# Reshaping a nanobody against a methyltransferase domain

A tyrosine sits on a helix of the target, a methyltransferase small domain-containing protein, with acidic side chains and leucines nearby. The binder facing it is a nanobody. All structures here are computed rather than measured, and so is every change in binding, which reflects how a model judges each variant's interface.

Target: MSSTNRGTVRNADDYYVTPQTMIDTFLSHFLVEFSLPKDSVILDPSAGGCDKHEASYPAVLAQYGFNRVDSWDIREDSRAECKGIDFTNPNTIHPFSYDAVITNPPFKLADEFTYQALEMVREGGFVVMLQRLNWLGSQKRHAMWQELPLVAVFVHSKRPGFNPEKPNLTDSTEYAHFVFCKGAEPDARLFVI

Starting nanobody: EVQLVESGGGLVQPGGSLRLSCAASGFTISSYDMSWVRQAPGKGLEWIGRIYLAGHILYNPSLKSLVTISRDNSKNTLYLQMNSLRAEDTATYYCARSENPLRRGGNAQVIWGQGTTVTVSS

Predicted starting complex, target first:
Amino acid sequence: MSSTNRGTVRNADDYYVTPQTMIDTFLSHFLVEFSLPKDSVILDPSAGGCDKHEASYPAVLAQYGFNRVDSWDIREDSRAECKGIDFTNPNTIHPFSYDAVITNPPFKLADEFTYQALEMVREGGFVVMLQRLNWLGSQKRHAMWQELPLVAVFVHSKRPGFNPEKPNLTDSTEYAHFVFCKGAEPDARLFVI
Amino acid sequence: EVQLVESGGGLVQPGGSLRLSCAASGFTISSYDMSWVRQAPGKGLEWIGRIYLAGHILYNPSLKSLVTISRDNSKNTLYLQMNSLRAEDTATYYCARSENPLRRGGNAQVIWGQGTTVTVSS
């Protein structure tokens, strides 16, 4: 069986894991501010995980009682239910199939993931992207920010450590969960959590 | 007045290529989401693709290998390049303007052009 790994080098990022405590902090605040019923159908299109580590968002979502979570990943060695899926490929679009898409996308693909995810959620559905706070601060993205239906930014006071073998080695910058709502009025709220 | 005028349709042989144009007036095309849609005789509307305000392009997966959407902001014109045309690509082709449906949702207005007819026949 061919294991062609297009456009991805797996070496340094094999152990990149979103901290479950970060997701728990986000969800505990998000679910106070926004309605996402427990029977919602949720997708994580870059679920991650490996032999030693659970897929972070699916695991925490299950703890919150969300039992309809689909997990995809491009990596064949991930813990995703569906592997080898390039979410930026338009063949992956299933319009209006999800109540929410919640994920930590590959760093360089956040813009593409966001547009794709917004096509896949229903009207009023949520798209949640974990991204560096400076995602907002780019002239080349100015038009994108005029267009996207951003409704909240949940800024994490605690910087994350993404290498589970070195949990005290935190990233050098601030992260936020960016929340979009398909079809929403232009109104974005800022939360520090 | 806001107006969209498609052109470039006509008769083409199977395997051929064709470039459709959509000239916009009364507004700036780079300020809106723009789409191409087609309707084969006796069939419903089939979405071809969309170019978002910010420049991202999304295609109907079944057509992606056959079509390319572009825009020329200096000419206020949207383009559809079609290659390897088949008889089933015979249709009337429309361009459309949307008022940011990602934010406006069901309240987004859509403005349609008059359409241009493409016939693929030996």

Numbering runs sequentially along each chain, without an antibody scheme. Initially, the binder's CDR2 loop lies against that tyrosine, target Tyr115, while CDR3 extends toward target Pro149 and Gly183.

## Step 1: R103K and G105N

R103K with G105N weakens predicted binding. In CDR3, Arg103 hydrogen-bonds to the backbone of target Trp145, Gln146 and Leu148, while Gly105 only grazes the surface. Lysine may be unable to reproduce that network, but the variant cannot be placed reliably, and either substitution could be responsible. Neither is kept.

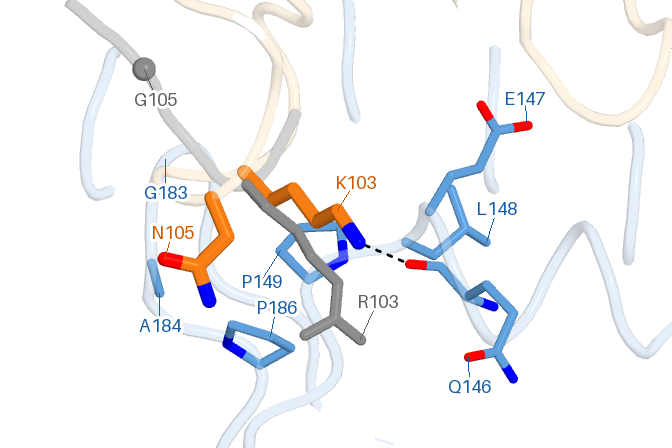
R103K and G105N near target Gln146, Glu147 and Gly183, with old side chains gray, new ones orange and target residues blue. In every panel, a dashed line is a polar contact in that particular model; the description keeps to bonds found in a majority of the models.

## Step 2: Y52R and G105I

For Y52R with G105I, the computed consequence is a loss of binding. Tyr52 in CDR2 rests against target Tyr115 and Glu147 and hydrogen-bonds to target Glu119. Removing its ring and hydroxyl plausibly matters, although no dependable complex emerges to show this. The starting design stays.

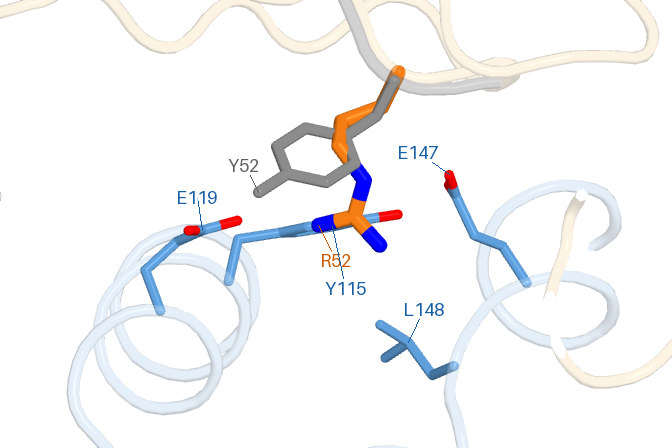
Y52R, overlaid on the earlier complex, near target Tyr115, Glu119 and Glu147.

## Step 3: R103V and A108P

If R103V and A108P are applied, binding is expected to fall. Valine cannot make the side-chain hydrogen bonds of Arg103, and proline could distort CDR3 even though Ala108 has no stable target contact. The variant's placement is uncertain, so both explanations are tentative. The pair is dropped.

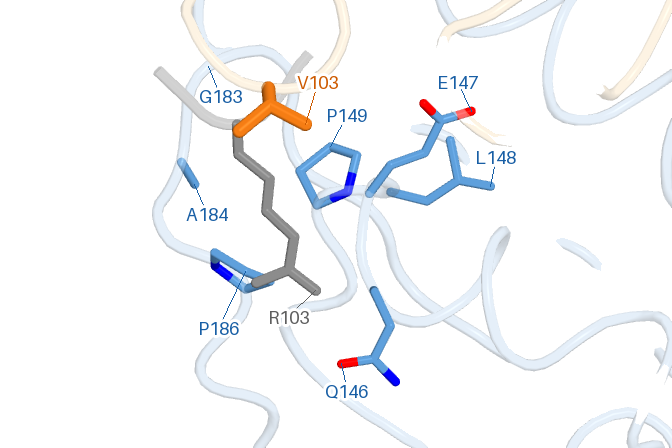
R103V near target Gln146, Leu148 and Pro149.

## Step 4: N100F and G106D

Consider N100F with G106D: the pair helps predicted binding. In CDR3, Phe100 still lies against target Glu147 but gives up the asparagine's hydrogen bond to its backbone. Asp106 replaces a backbone hydrogen bond to target Glu123 with a nearby like charge. These contacts do not explain the gain. Both substitutions enter the running best.

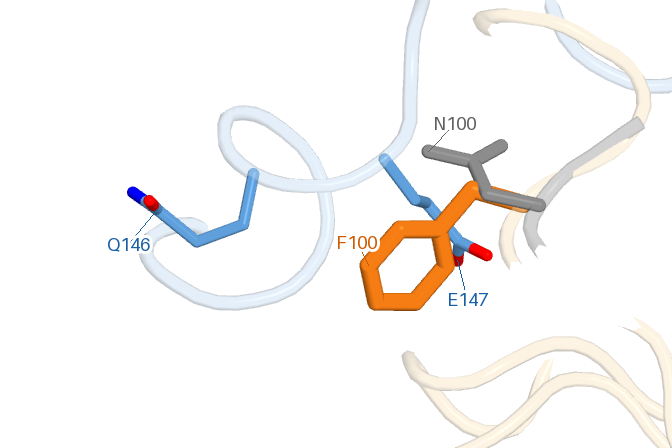
N100F beside target Gln146 and Glu147.

## Step 5: A54S and H56F

With A54S and H56F, the binder is predicted to grip far better. Ser54 retains alanine's contacts and adds hydrogen bonds to target Tyr115 and Glu147. Phe56 covers target Glu112 and Tyr115, as histidine does, and also reaches target Asp111. A small hydroxyl and a broader ring seem to suit this part of CDR2, though their contributions cannot be separated. Framework Trp47 also gains contact with target Pro90 and Asn91. Both substitutions are kept.

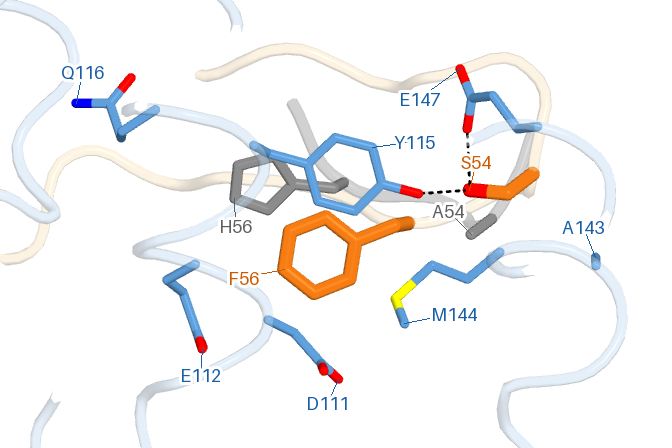
A54S and H56F among target Asp111, Glu112, Tyr115 and Glu147.

## Step 6: L53D and G105Y

The L53D, G105Y variant loses much of its predicted affinity. Leu53 in CDR2 contacts target Glu147, which would probably repel an aspartate. The binder docks differently, with Tyr105 against target Trp72 and Ile85 and Asp53 just brushing target Arg68. Either substitution could drive the move, and both are discarded.

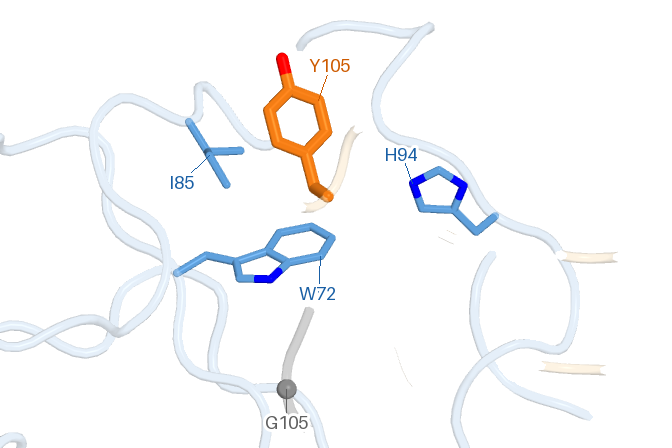
G105Y, with the two binders superimposed, near target Trp72, Ile85 and His94.

## Step 7: D33V

D33V strengthens modelled binding. Asp33 in CDR1 sits near target Glu119 and Glu147, whereas valine makes no lasting contact. Relief of charge repulsion is the likely benefit, despite the loss of binder Arg50's salt bridge to target Glu119. Val33 is carried forward.

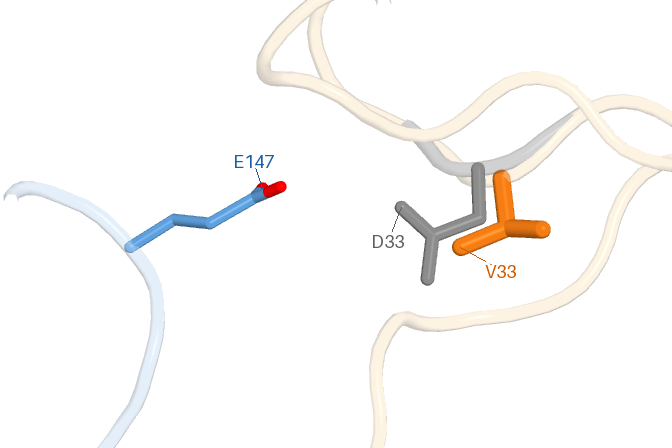
D33V near target Glu147.

## Step 8: S54Y and R103L

For S54Y with R103L, the predicted result is weaker binding. Tyr54 lies against target Ala143, Gln146 and Glu147 but loses serine's hydrogen bonds. Arg103, which by now forms a salt bridge with target Glu123, gives way to a leucine touching target Glu119 and Lys182. Binder Arg104 takes over the bridge, making position 54 the likelier cause. Neither substitution stays.

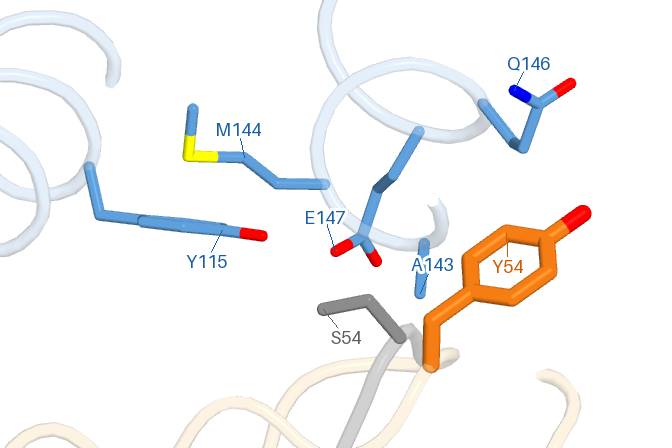
S54Y among target Tyr115, Ala143 and Glu147.

## Step 9: S54Y and G105I

If S54Y is paired with G105I, computed binding goes down. Ile105 merely skims target Phe96, where glycine has no stable contact, and Tyr54 again forfeits the hydrogen bonds to target Tyr115 and Glu147. The repetition suggests that those bonds matter. The running best stands.

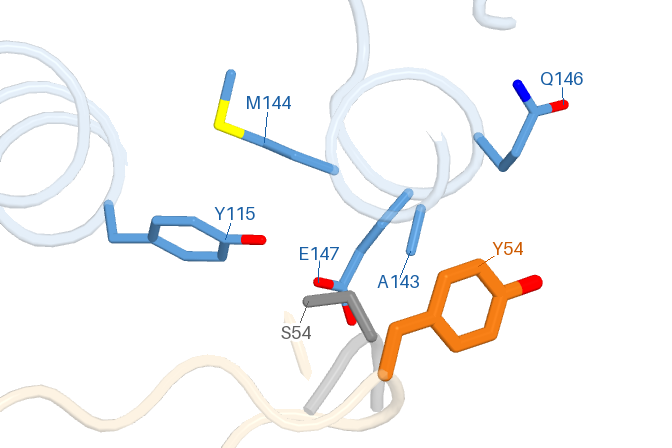
S54Y near target Tyr115, Gln146 and Glu147.

## Step 10: F100N and D106S

Take F100N with D106S: predicted binding hardly changes. Phe100 at this stage lies against target Tyr115 and Leu148, while asparagine only brushes target Glu147. Ser106 grazes target Glu123, replacing an aspartate with no regular partner. Gains elsewhere, including binder Arg50's restored salt bridge, may offset the lost packing. The pair is not adopted.

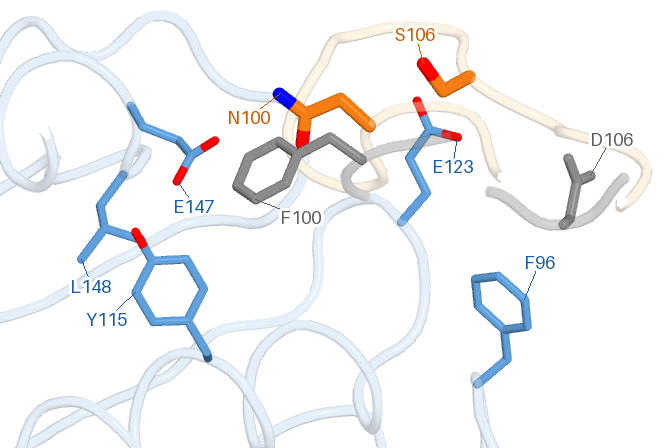
F100N and D106S near target Tyr115, Glu123 and Leu148.

## Step 11: F56S and Y59V

With F56S and Y59V, the modelled grip is far worse. Serine is probably too small and polar to replace Phe56 against target Asp111, Glu112 and Tyr115. Tyr59 scarcely reaches target Thr88 and Pro90, but might support CDR2 itself. No trustworthy placement distinguishes these possibilities, and both substitutions are rejected.

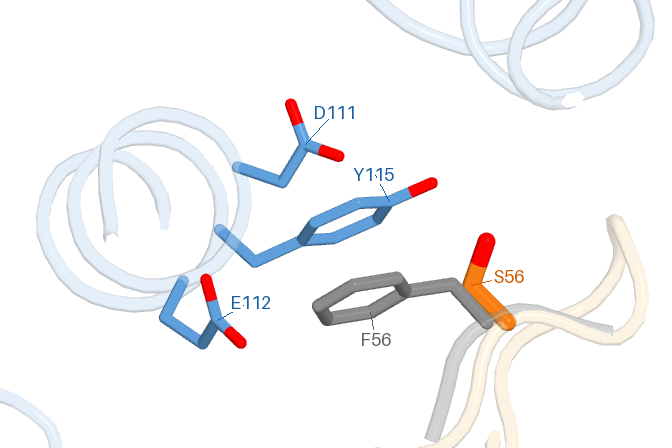
F56S, overlaid on the earlier complex, near target Asp111, Glu112 and Tyr115.

## Step 12: L58T and G105L

The L58T, G105L variant suffers a large loss of predicted affinity. Leu58 in CDR2 nestles against target Glu112 and Gln116, whereas the shorter threonine hardly reaches that helix. Leu105 adds only a glancing contact with target Phe96. Lost packing at 58 is the plausible cause, and the running best stays.

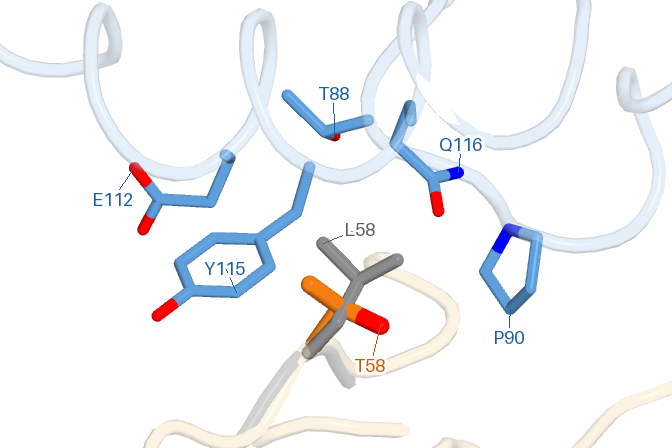
L58T near target Glu112, Tyr115 and Gln116.

## Step 13: F56V and G105F

F56V with G105F leaves computed binding about the same. Val56 loses target Glu112 but keeps target Asp111 and Tyr115, while Phe105, like glycine, finds no steady partner. A ring at 56 therefore appears dispensable, at least in this pairing. Neither substitution is retained.

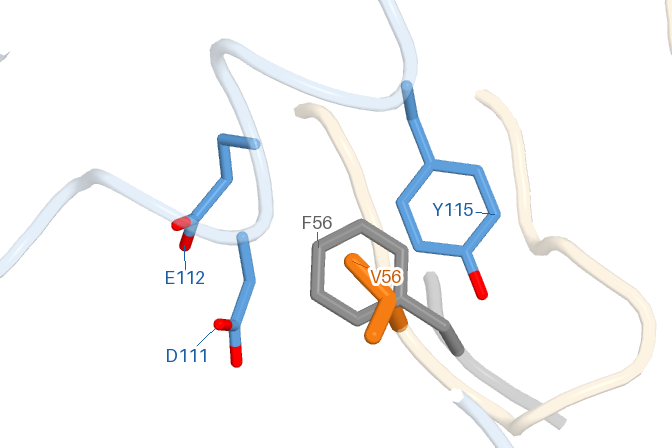
F56V beside target Asp111, Glu112 and Tyr115.

## Step 14: S54R and F56I

For S54R with F56I, the modelled consequence is a large loss. Arg54 keeps the backbone hydrogen bond to target Glu147 but lacks the bonds made by serine's hydroxyl. Ile56 leaves target Asp111 and Glu112 for target Ala143 and Met144, still touching the tyrosine. Together they may seat CDR2 less well. Both are dropped.

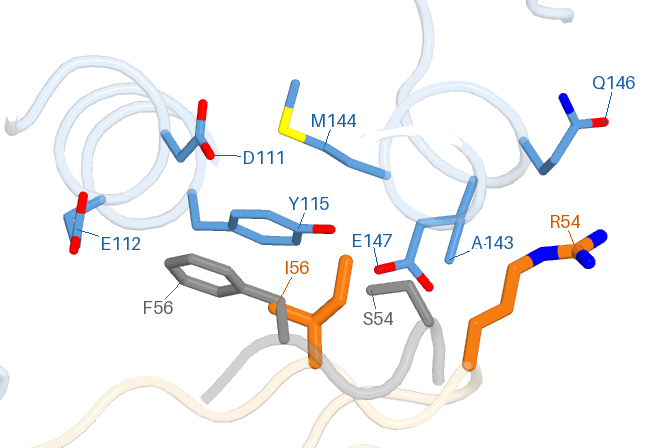
S54R and F56I among target Asp111, Tyr115, Ala143 and Glu147.

## Step 15: L102F, R103V and D106G

If L102F, R103V and D106G are applied, binding is expected to rise. Leu102 by now only grazes target Gly183. Phe102 settles among target Tyr115, Leu118, Glu119, Leu148 and Pro149, and its backbone hydrogen-bonds to that of target Gly183. Val103 surrenders the salt bridge to target Glu123, and position 106 remains free. Binder Arg50 and Lys64 gain salt bridges to target Glu119 and Glu112, respectively. Filling a largely hydrophobic patch probably helps, although no variant isolates it. All three substitutions are kept.

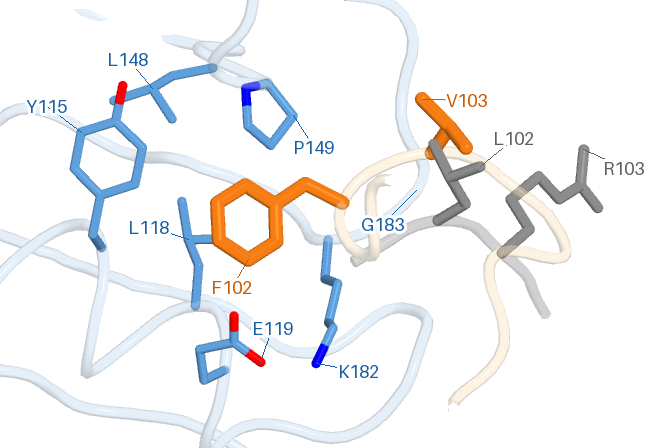
L102F and R103V near target Tyr115, Leu118, Pro149 and Gly183.

## Step 16: L53M and F56I

Consider L53M with F56I: the pair sharply hurts predicted binding. Met53, like leucine, just brushes target Glu147. Ile56 loses target Glu112, and the salt bridges of binder Arg50 and Lys64 disappear. Valine at 56 loses the same contact without evident cost, so local packing alone does not explain the drop. Neither substitution is kept.

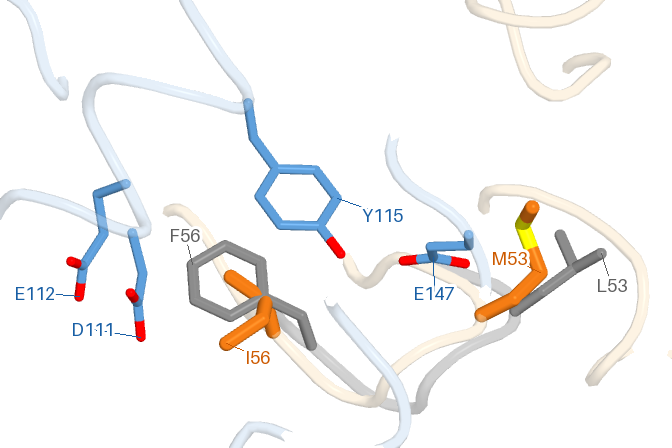
F56I and L53M near target Glu112, Tyr115 and Glu147.

## The resulting design

The overall best comes from step 15 and carries D33V, A54S, H56F, N100F, L102F and R103V, with position 106 back to glycine. Its interface is confidently modelled, and its predicted binding is far better than the starting design's.

Final nanobody: EVQLVESGGGLVQPGGSLRLSCAASGFTISSYVMSWVRQAPGKGLEWIGRIYLSGFILYNPSLKSLVTISRDNSKNTLYLQMNSLRAEDTATYYCARSEFPFVRGGNAQVIWGQGTTVTVSS

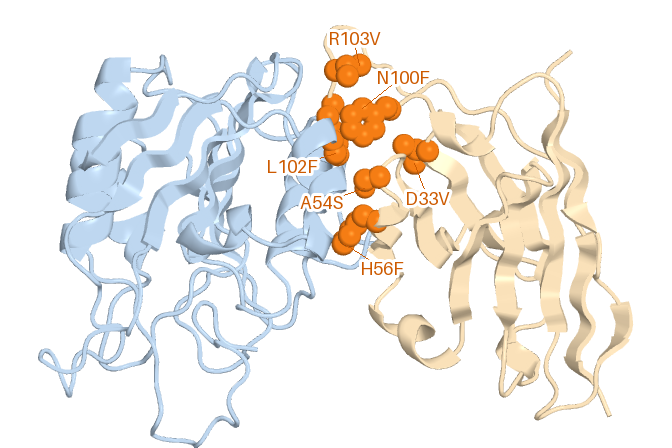
The final complex, with the target pale blue, the binder pale orange and side chains that differ from the start as orange spheres.

## What this target wants from a binder

The predictions favor surrounding target Tyr115 with the binder's Tyr52, Phe56 and Phe102, the last also reaching the neighboring leucines. They favor a small hydrogen-bonding serine at 54 and leucine at 58. Binder Arg50 and Lys64 complement the acidic helix, while framework Trp47 and Pro61 cover an adjacent loop.

The models disfavor aspartate at 33, and possibly at 53, near the target's glutamates. Judging from paired substitutions, they also disfavor arginine at 52, bulk at 54, threonine at 58, and serine or isoleucine at 56, although valine is tolerated there. No variant that enlarges binder Gly105 improves predicted binding.